# Designing a minibinder for a bacterial NADAR domain-containing protein

Target sequence: MYPDTDEQLNYATEETIYFFTPAFHPLDNFSAHAIEVWGVLFPTVEHAYQWKKFSLTRPDIAEQILLARSPDAVKKISDPNISNQPEDWHERRVSIMEEILRVKAEQHEDVREILKKTETRRIIENSPIDNFFGGGPDGNGKNIVGELWMKIRDELSTNID

Starting binder sequence: MSLAKGMYKTMLENKEFLEDVLKDGDVDVQDVMDKLKKAIEDGDKDEVKKVIEKFIDSFFDFIDSIGKPNASKKAYNASLNAIYYLDKLLNRLQ

In silico complex, binder last:
Amino acid sequence: MYPDTDEQLNYATEETIYFFTPAFHPLDNFSAHAIEVWGVLFPTVEHAYQWKKFSLTRPDIAEQILLARSPDAVKKISDPNISNQPEDWHERRVSIMEEILRVKAEQHEDVREILKKTETRRIIENSPIDNFFGGGPDGNGKNIVGELWMKIRDELSTNID
Amino acid sequence: MSLAKGMYKTMLENKEFLEDVLKDGDVDVQDVMDKLKKAIEDGDKDEVKKVIEKFIDSFFDFIDSIGKPNASKKAYNASLNAIYYLDKLLNRLQ
Repeated sequence: MYPDTDEQLNYATEETIYFFTPAFHPLDNFSAHAIEVWGVLFPTVEHAYQWKKFSLTRPDIAEQILLARSPDAVKKISDPNISNQPEDWHERRVSIMEEILRVKAEQHEDVREILKKTETRRIIENSPIDNFFGGGPDGNGKNIVGELWMKIRDELSTNID
Repeated sequence: MSLAKGMYKTMLENKEFLEDVLKDGDVDVQDVMDKLKKAIEDGDKDEVKKVIEKFIDSFFDFIDSIGKPNASKKAYNASLNAIYYLDKLLNRLQ
């Protein structure tokens, strides 16, 4: 049964878990799950991801990102600065995201518990815009975040014992 | 104004939880709801934004009062989620 709420982008079927930021689902990059990675404590995955984008070449931008009051505030800082991202960022971004999500699962039991509850269902970041990390407006996006969560979930099932 | 009505509905549905989380602060959840309702009735988008900004400030004040995350992890995380939700509303109201 699909939820009948203002947050249409988060719901579940027998086959699929859909999540996106308005509901702050624990698998969402915007959820309030602080992570410690690279010796820095980040309020959210979004903080960590966008910080890493700028940390070496534009530490002034990275500092603003780290201090942002919310993940939406992070995007307000990072989106206008896309021309300042490293030339090789597109080659690195998937591995960086994977590292961050593994740390999030390692550091938060409730994230691991929710991954277990998804069982074998597809996990989709139901972004209406993002065709790379998310499923995009028509569901044909690459869904890299969802793919990474399914990979991490499968590894957790193998290693629980 | 539909976003503001959604916020009011959400606060109404979660009033006891909000009051429990903020019980040690100087936040009167009913007062916030009353101000939001009046701003909605008046069609005053600027006042809606001011109410939201003040409510965000209240959660930050609460977080400061309880200290680091380990002191009350559940209330701390709930407060951050509320801040992130309210900031998203502000962005969508612009």

All structures and changes in binding described here are computational predictions, and none has been confirmed by measurement.

## Trial 1. What does Ile83Asn do to the starting design?

Ile83, on the binder's fourth helix, only grazes target Arg69. With asparagine there, predicted affinity is lower, and the starting design remains the incumbent. The variant cannot be placed reliably on the target. So faint a contact explains little, though a polar side chain may unsettle the binder's own packing.

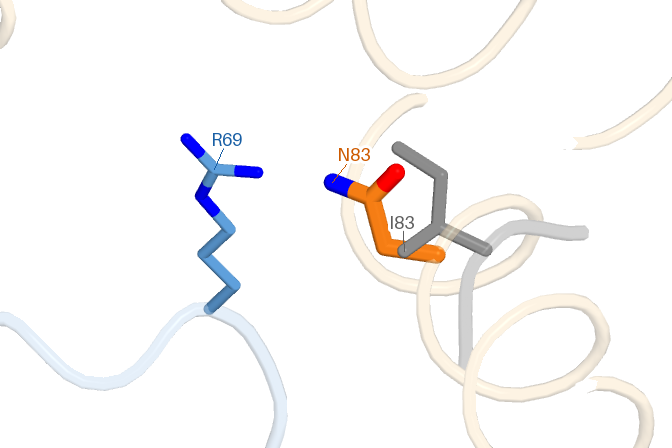
Ile83Asn, with the old side chain in gray, the new one in orange and target Arg69 in blue. Each close-up shows one of several predicted models, with close polar atoms joined by dashes; the discussion ignores those that don't recur across predictions.

## Trial 2. How does Asn81Thr fare?

Binder Asn81, also on helix 4, hydrogen-bonds to the backbone of target Ala32. The substitution is predicted to be damaging and is dropped. The new complex is uncertain, but threonine's shorter reach may prevent that bond.

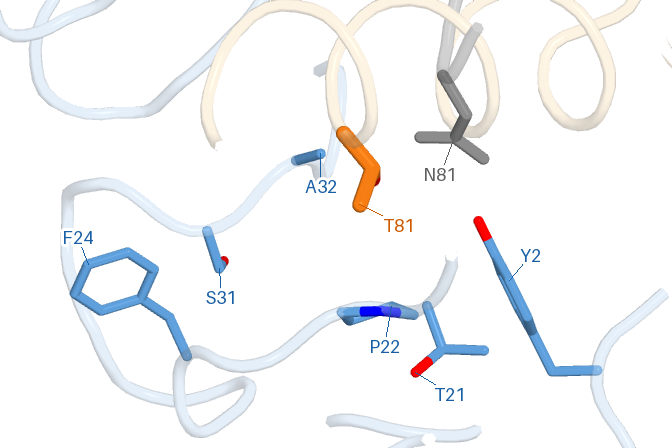
Asn81Thr beside target Phe24, Ser31 and Ala32.

## Trial 3. What follows from Leu80Gly + Gln94Val?

Leu80 on helix 4 rests against target Ala32, while Gln94, at the binder's tail, has no lasting partner. Predicted binding is weaker, with no dependable docking, and the pair is discarded. Glycine removes a nonpolar contact and tends to loosen helices, although its effect cannot be separated from valine's.

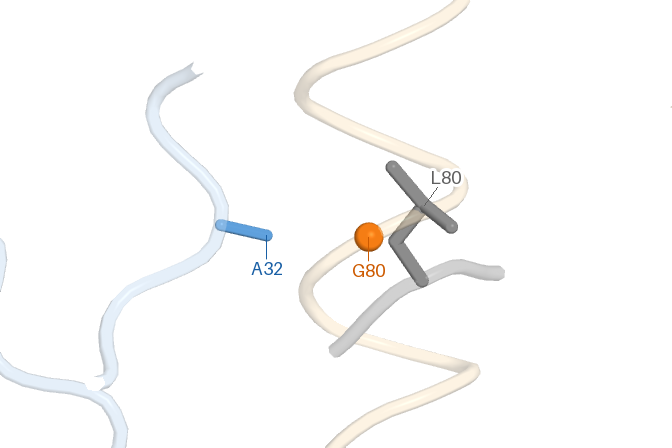
Leu80Gly next to target Ala32.

## Trial 4. What happens with Asp87Pro?

Asp87 on binder helix 4 forms a salt bridge with target Arg69 and a hydrogen bond with Ser70, close to the like-charged Asp72. Predicted affinity is lower, so aspartate stays. The variant's placement is unresolved. Proline can supply neither interaction and probably distorts the helix.

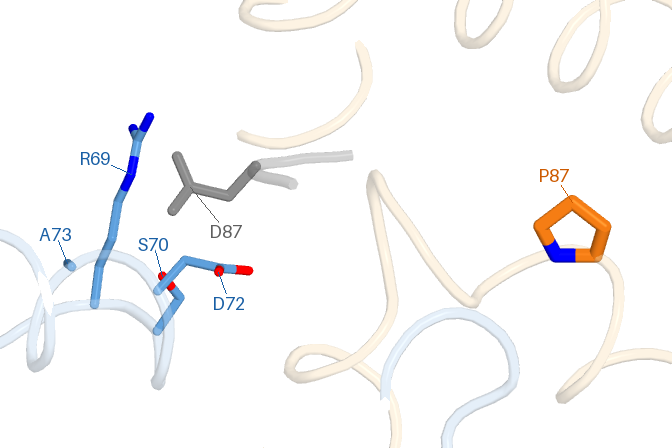
Asp87Pro laid onto the earlier design's pose, with target Arg69, Ser70, Asp72 and Ala73.

## Trial 5. What is the effect of Lys88Trp?

Lys88 on helix 4 lies against target Thr21, Pro22 and Asp72, hydrogen-bonding to the threonine and pairing with the aspartate's charge. Predicted binding is stronger, and this variant becomes the incumbent.

Trp88 settles against Thr21 and Pro22, and the binder shifts. Target Asp72 now takes a hydrogen bond from binder Asn91 and a salt bridge from binder Arg92. The broad ring probably suits the proline surface, while its neighbors take over lysine's polar role.

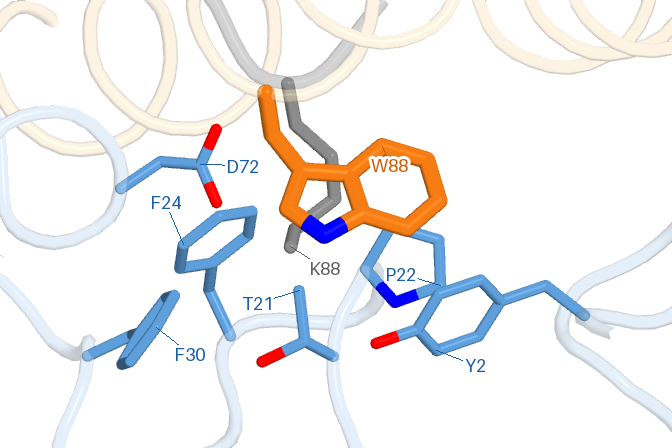
Lys88Trp among target Tyr2, Thr21, Pro22, Phe24, Phe30 and Asp72.

## Trial 6. How does Asp87Thr compare with the incumbent?

Binder Asp87 still engages target Arg69 and Ser70. Threonine is predicted to be severely damaging and is rejected. No trustworthy complex emerges. Threonine, like proline, removes the negative charge, suggesting that attraction to Arg69 outweighs any repulsion from target Asp72.

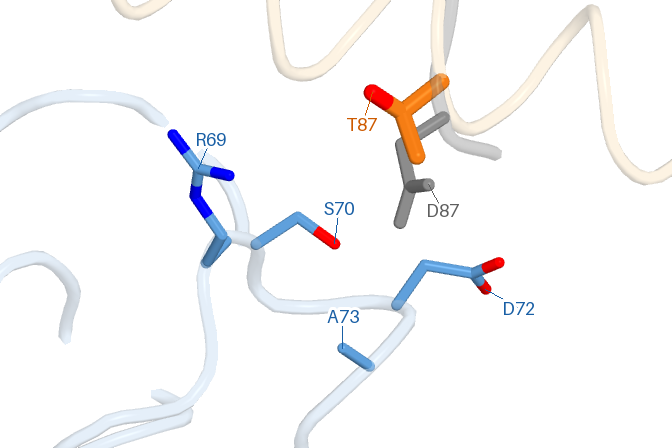
Asp87Thr facing target Arg69, Ser70, Asp72 and Ala73.

## Trial 7. What does Trp88Asp change?

The binder's Trp88 covers target Thr21 and Pro22. Predicted affinity is far lower with aspartate, so tryptophan is retained. The binding geometry is uncertain, but a small acid would likely leave that surface uncovered and repel target Asp72.

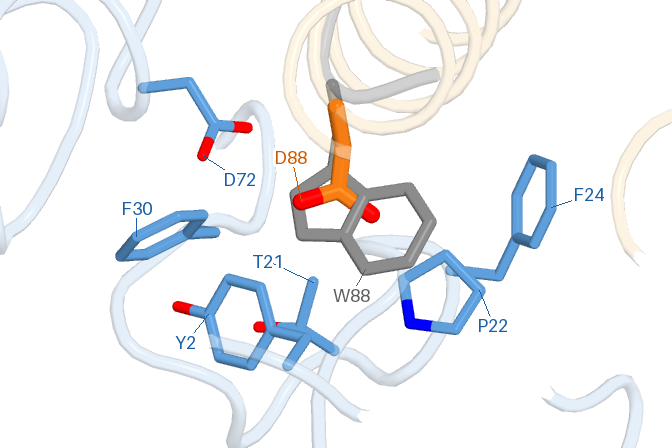
Trp88Asp with target Thr21, Pro22, Phe24 and Asp72 nearby.

## Trial 8. What comes of Tyr84Met?

Tyr84, in the middle of helix 4's binding face, nestles among target Phe24, Ala32, Thr44, Ser70 and Pro71. Predicted binding is much weaker, and the incumbent stands. The variant finds no convincing fit. Flexible methionine probably cannot fill this site as a rigid aromatic ring does.

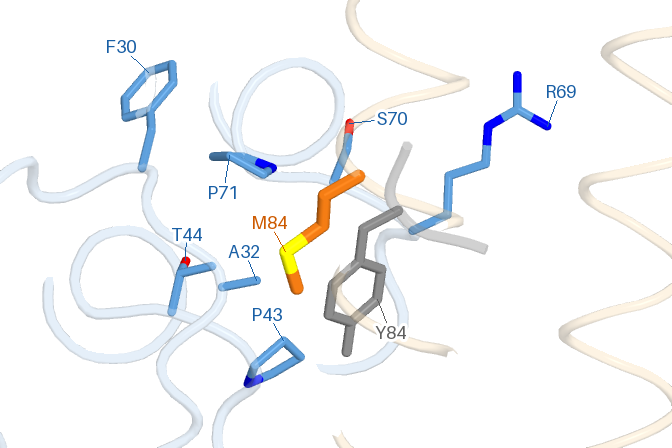
Tyr84Met surrounded by target Phe30, Ala32, Thr44, Ser70 and Pro71.

## Trial 9. How does the design respond to Ser2Lys?

Ser2, on the binder's first helix, brushes target Asp4. The substitution is predicted to be damaging and is not kept. Lysine makes no persistent target contact despite the nearby acid, and the contacts do not explain the loss.

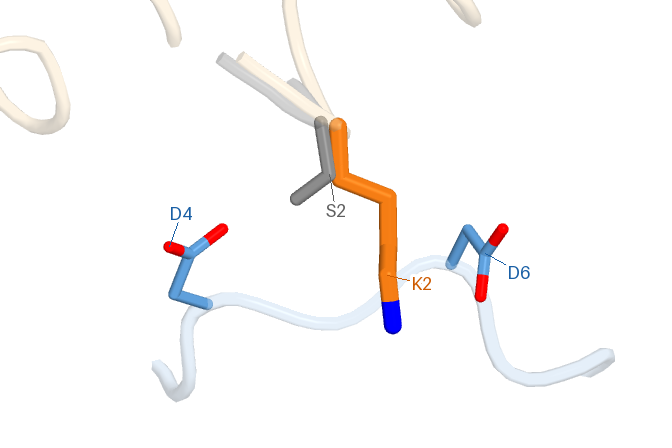
Ser2Lys near target Asp4 and Asp6.

## Trial 10. What does Asn91Glu do?

Asn91, near the end of helix 4, hydrogen-bonds to target Asp72 and Lys76 and leans on the lysine. Predicted affinity is lower, so asparagine stays.

Glu91 keeps touching Lys76 and forms a salt bridge with it, while binder Trp88 reaches target Phe30. The bond to Asp72 is gone, however. Losing it, and placing one acid near another, may cost more than the salt bridge returns.

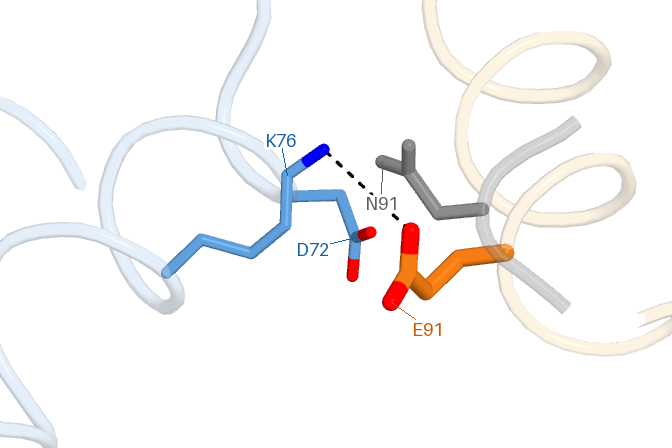
Asn91Glu beside target Asp72 and Lys76.

## Trial 11. What about Asn91Gln?

This substitution lengthens the binder amide that links target Asp72 and Lys76. Predicted binding is weaker, leaving the incumbent in place. Gln91 touches Lys76 but makes neither hydrogen bond, and binder Arg92 now sits near that lysine's like charge. Together with the glutamate result, this suggests that asparagine's shorter length matters.

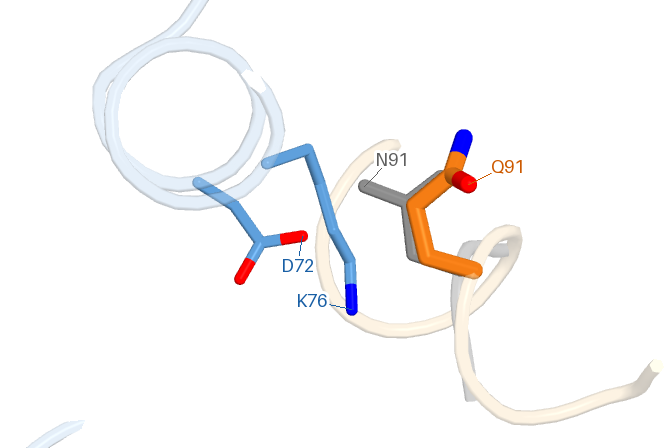
Asn91Gln alongside target Asp72 and Lys76.

## Trial 12. How does Leu80His + Asn91Glu fare?

Binder Leu80 contacts target Ala32, and binder Asn91 bonds to Asp72 and Lys76. The pair is predicted to be damaging and is set aside. His80 scarcely reaches Ala32, though binder Asn81 now presses against it. Glu91 again pairs with Lys76 and loses Asp72. Since glutamate alone already lowers predicted affinity, histidine's share is unclear.

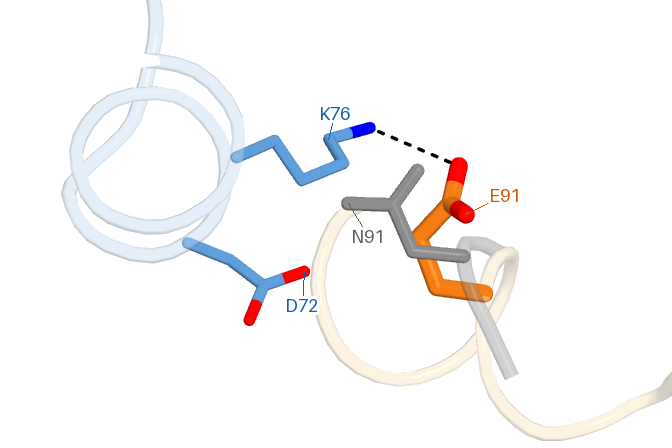
The Asn91Glu substitution of this pair, with target Asp72 and Lys76.

## Trial 13. What results from Tyr85Leu + Asp87Tyr?

On helix 4, Tyr85 lightly touches target Pro22 and Phe24, while Asp87 holds target Arg69 and Ser70. Predicted affinity is much lower, and neither substitution is kept. The complex cannot be modelled reliably. Loss of the aspartate is a plausible cause, given the earlier trials at 87, but leucine may contribute.

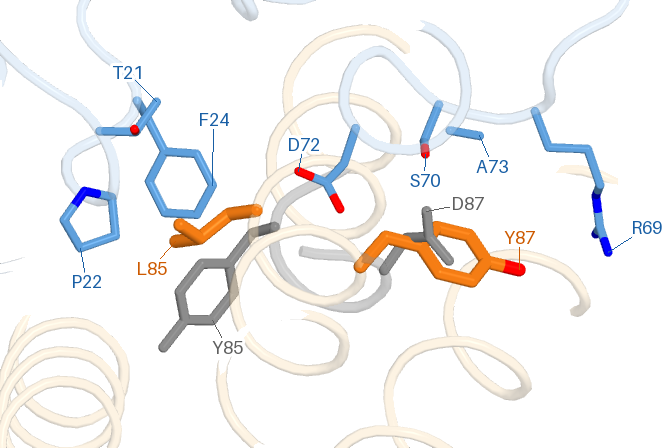
Tyr85Leu + Asp87Tyr with target Pro22, Phe24, Arg69, Ser70 and Asp72.

## Trial 14. What happens with Leu80Phe + Arg92Ser?

Leu80 sits against target Ala32, and Arg92, farther along helix 4, forms a salt bridge with target Asp72. Predicted binding is far weaker, and the incumbent carries on. No clear binding arrangement appears. Crowding by phenylalanine, loss of the charge pair, or both could be responsible.

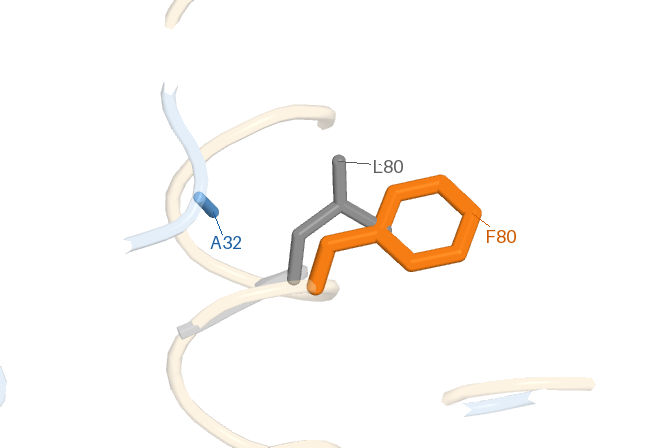
Leu80Phe opposite target Ala32.

## Trial 15. What is the effect of Asn77Tyr?

Asn77, early in binder helix 4, makes only glancing contact with target Ala32. Predicted affinity is far higher, and the variant, still carrying Trp88, becomes the incumbent. Tyr77 lies against Ala32, although binder Asn91 no longer leans on target Lys76. The larger ring probably extends the interface over surface that asparagine hardly reaches.

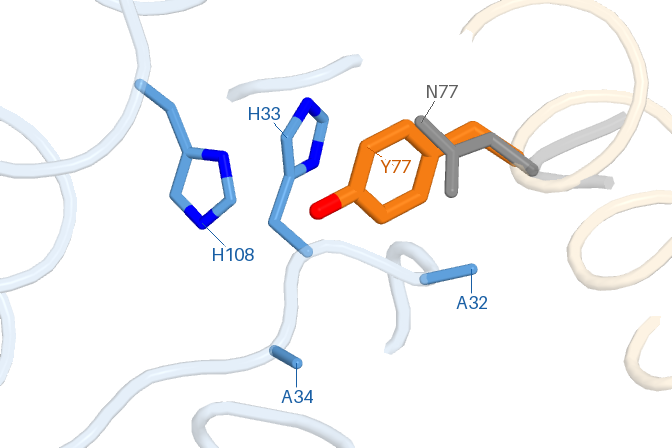
Asn77Tyr near target Ala32, His33, Ala34 and His108.

## Trial 16. What follows from Leu18Phe + Tyr85Lys?

Leu18 on helix 1 has no regular target partner, while binder Tyr85 now rests on target Pro22 and Phe24. The pair is predicted to be advantageous, and both substitutions join the incumbent.

Lys85 keeps the Phe24 contact, hydrogen-bonds to the Pro22 backbone and forms a salt bridge with target Asp6. Phe24 also gains a backbone hydrogen bond from binder Asn81 and contact with binder Trp88. Phe18 makes no lasting target contact, so lysine seems the likelier cause, but neither substitution is tested alone.

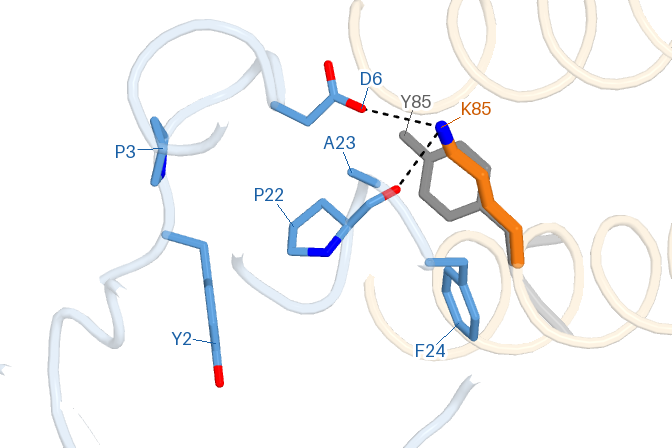
Tyr85Lys among target Tyr2, Asp6, Pro22 and Phe24.

## Trial 17. What does Asn81Leu change?

Binder Asn81 hydrogen-bonds to the backbones of target Phe24 and Ala32 and fits closely against the alanine. Leucine is predicted to be strongly damaging and is rejected.

Leu81 touches Phe24, but its side chain cannot form hydrogen bonds. Binder Leu80 loses Ala32, and binder Lys85 loses its bridge to Asp6. Target Arg69 trades binder Asp57 for salt bridges with Glu53 and Asp87 and contact with Ile56. As with threonine, the likely cost is the loss of asparagine's hold on the target backbone.

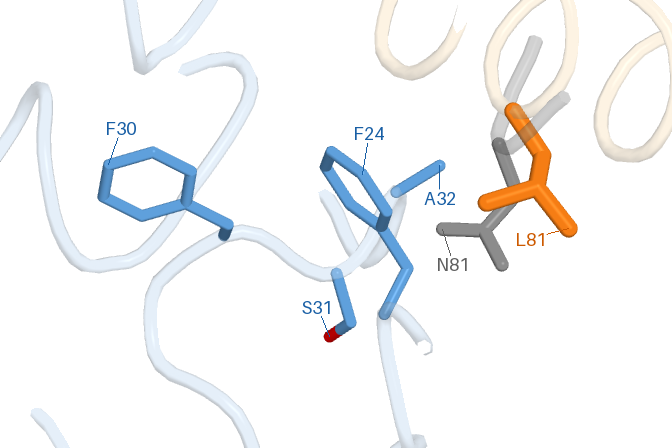
Asn81Leu beside target Phe24, Phe30, Ser31 and Ala32.

## Which design comes out best?

The incumbent from trial 16 carries Leu18Phe + Asn77Tyr + Tyr85Lys + Lys88Trp. Its predicted binding is far stronger than the starting design's, and its interface is modelled with confidence.

Final binder sequence: MSLAKGMYKTMLENKEFFEDVLKDGDVDVQDVMDKLKKAIEDGDKDEVKKVIEKFIDSFFDFIDSIGKPNASKKAYYASLNAIYKLDWLLNRLQ

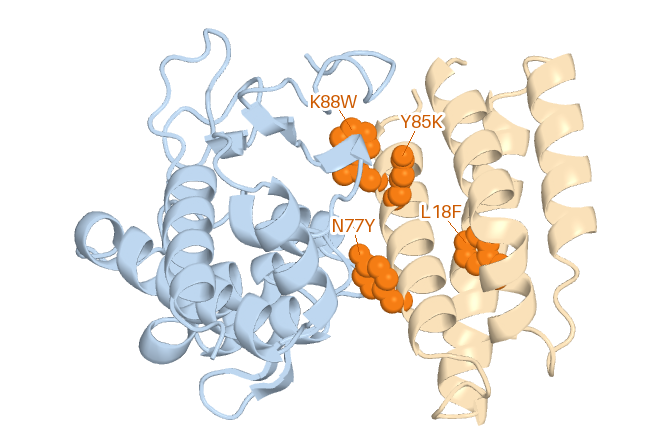
The whole final complex, with the target in pale blue, the binder in pale orange and the side chains that differ from the start as orange spheres.

## What does this target want from a binder?

The predictions favor an interface carried by helix 4, with aromatic side chains at three positions. Tyr77 covers target Ala32 and His33, Tyr84 fills the site between target Phe24, Thr44 and Pro71, and Trp88 spreads over target Thr21, Pro22 and the neighboring rings.

Around these, they favor short polar side chains: Asn81 for the target backbone at Phe24 and Ala32, Asp87 for target Ser70, and Asn91 for target Asp72 and Lys76. Complementary charges complete the modelled interface, with binder Lys85, Arg92 and Asp57 meeting target Asp6, Asp72 and Arg69 respectively, although no trial isolates their value. Leucine is the cautious choice at 80, where replacements are tested only in pairs.

The predictions disfavor methionine at 84, an acid at 88, longer side chains at 91, and giving up Ile83, Asn81 or Asp87. An added salt bridge does not ensure higher predicted affinity, particularly when it displaces well-placed hydrogen bonds.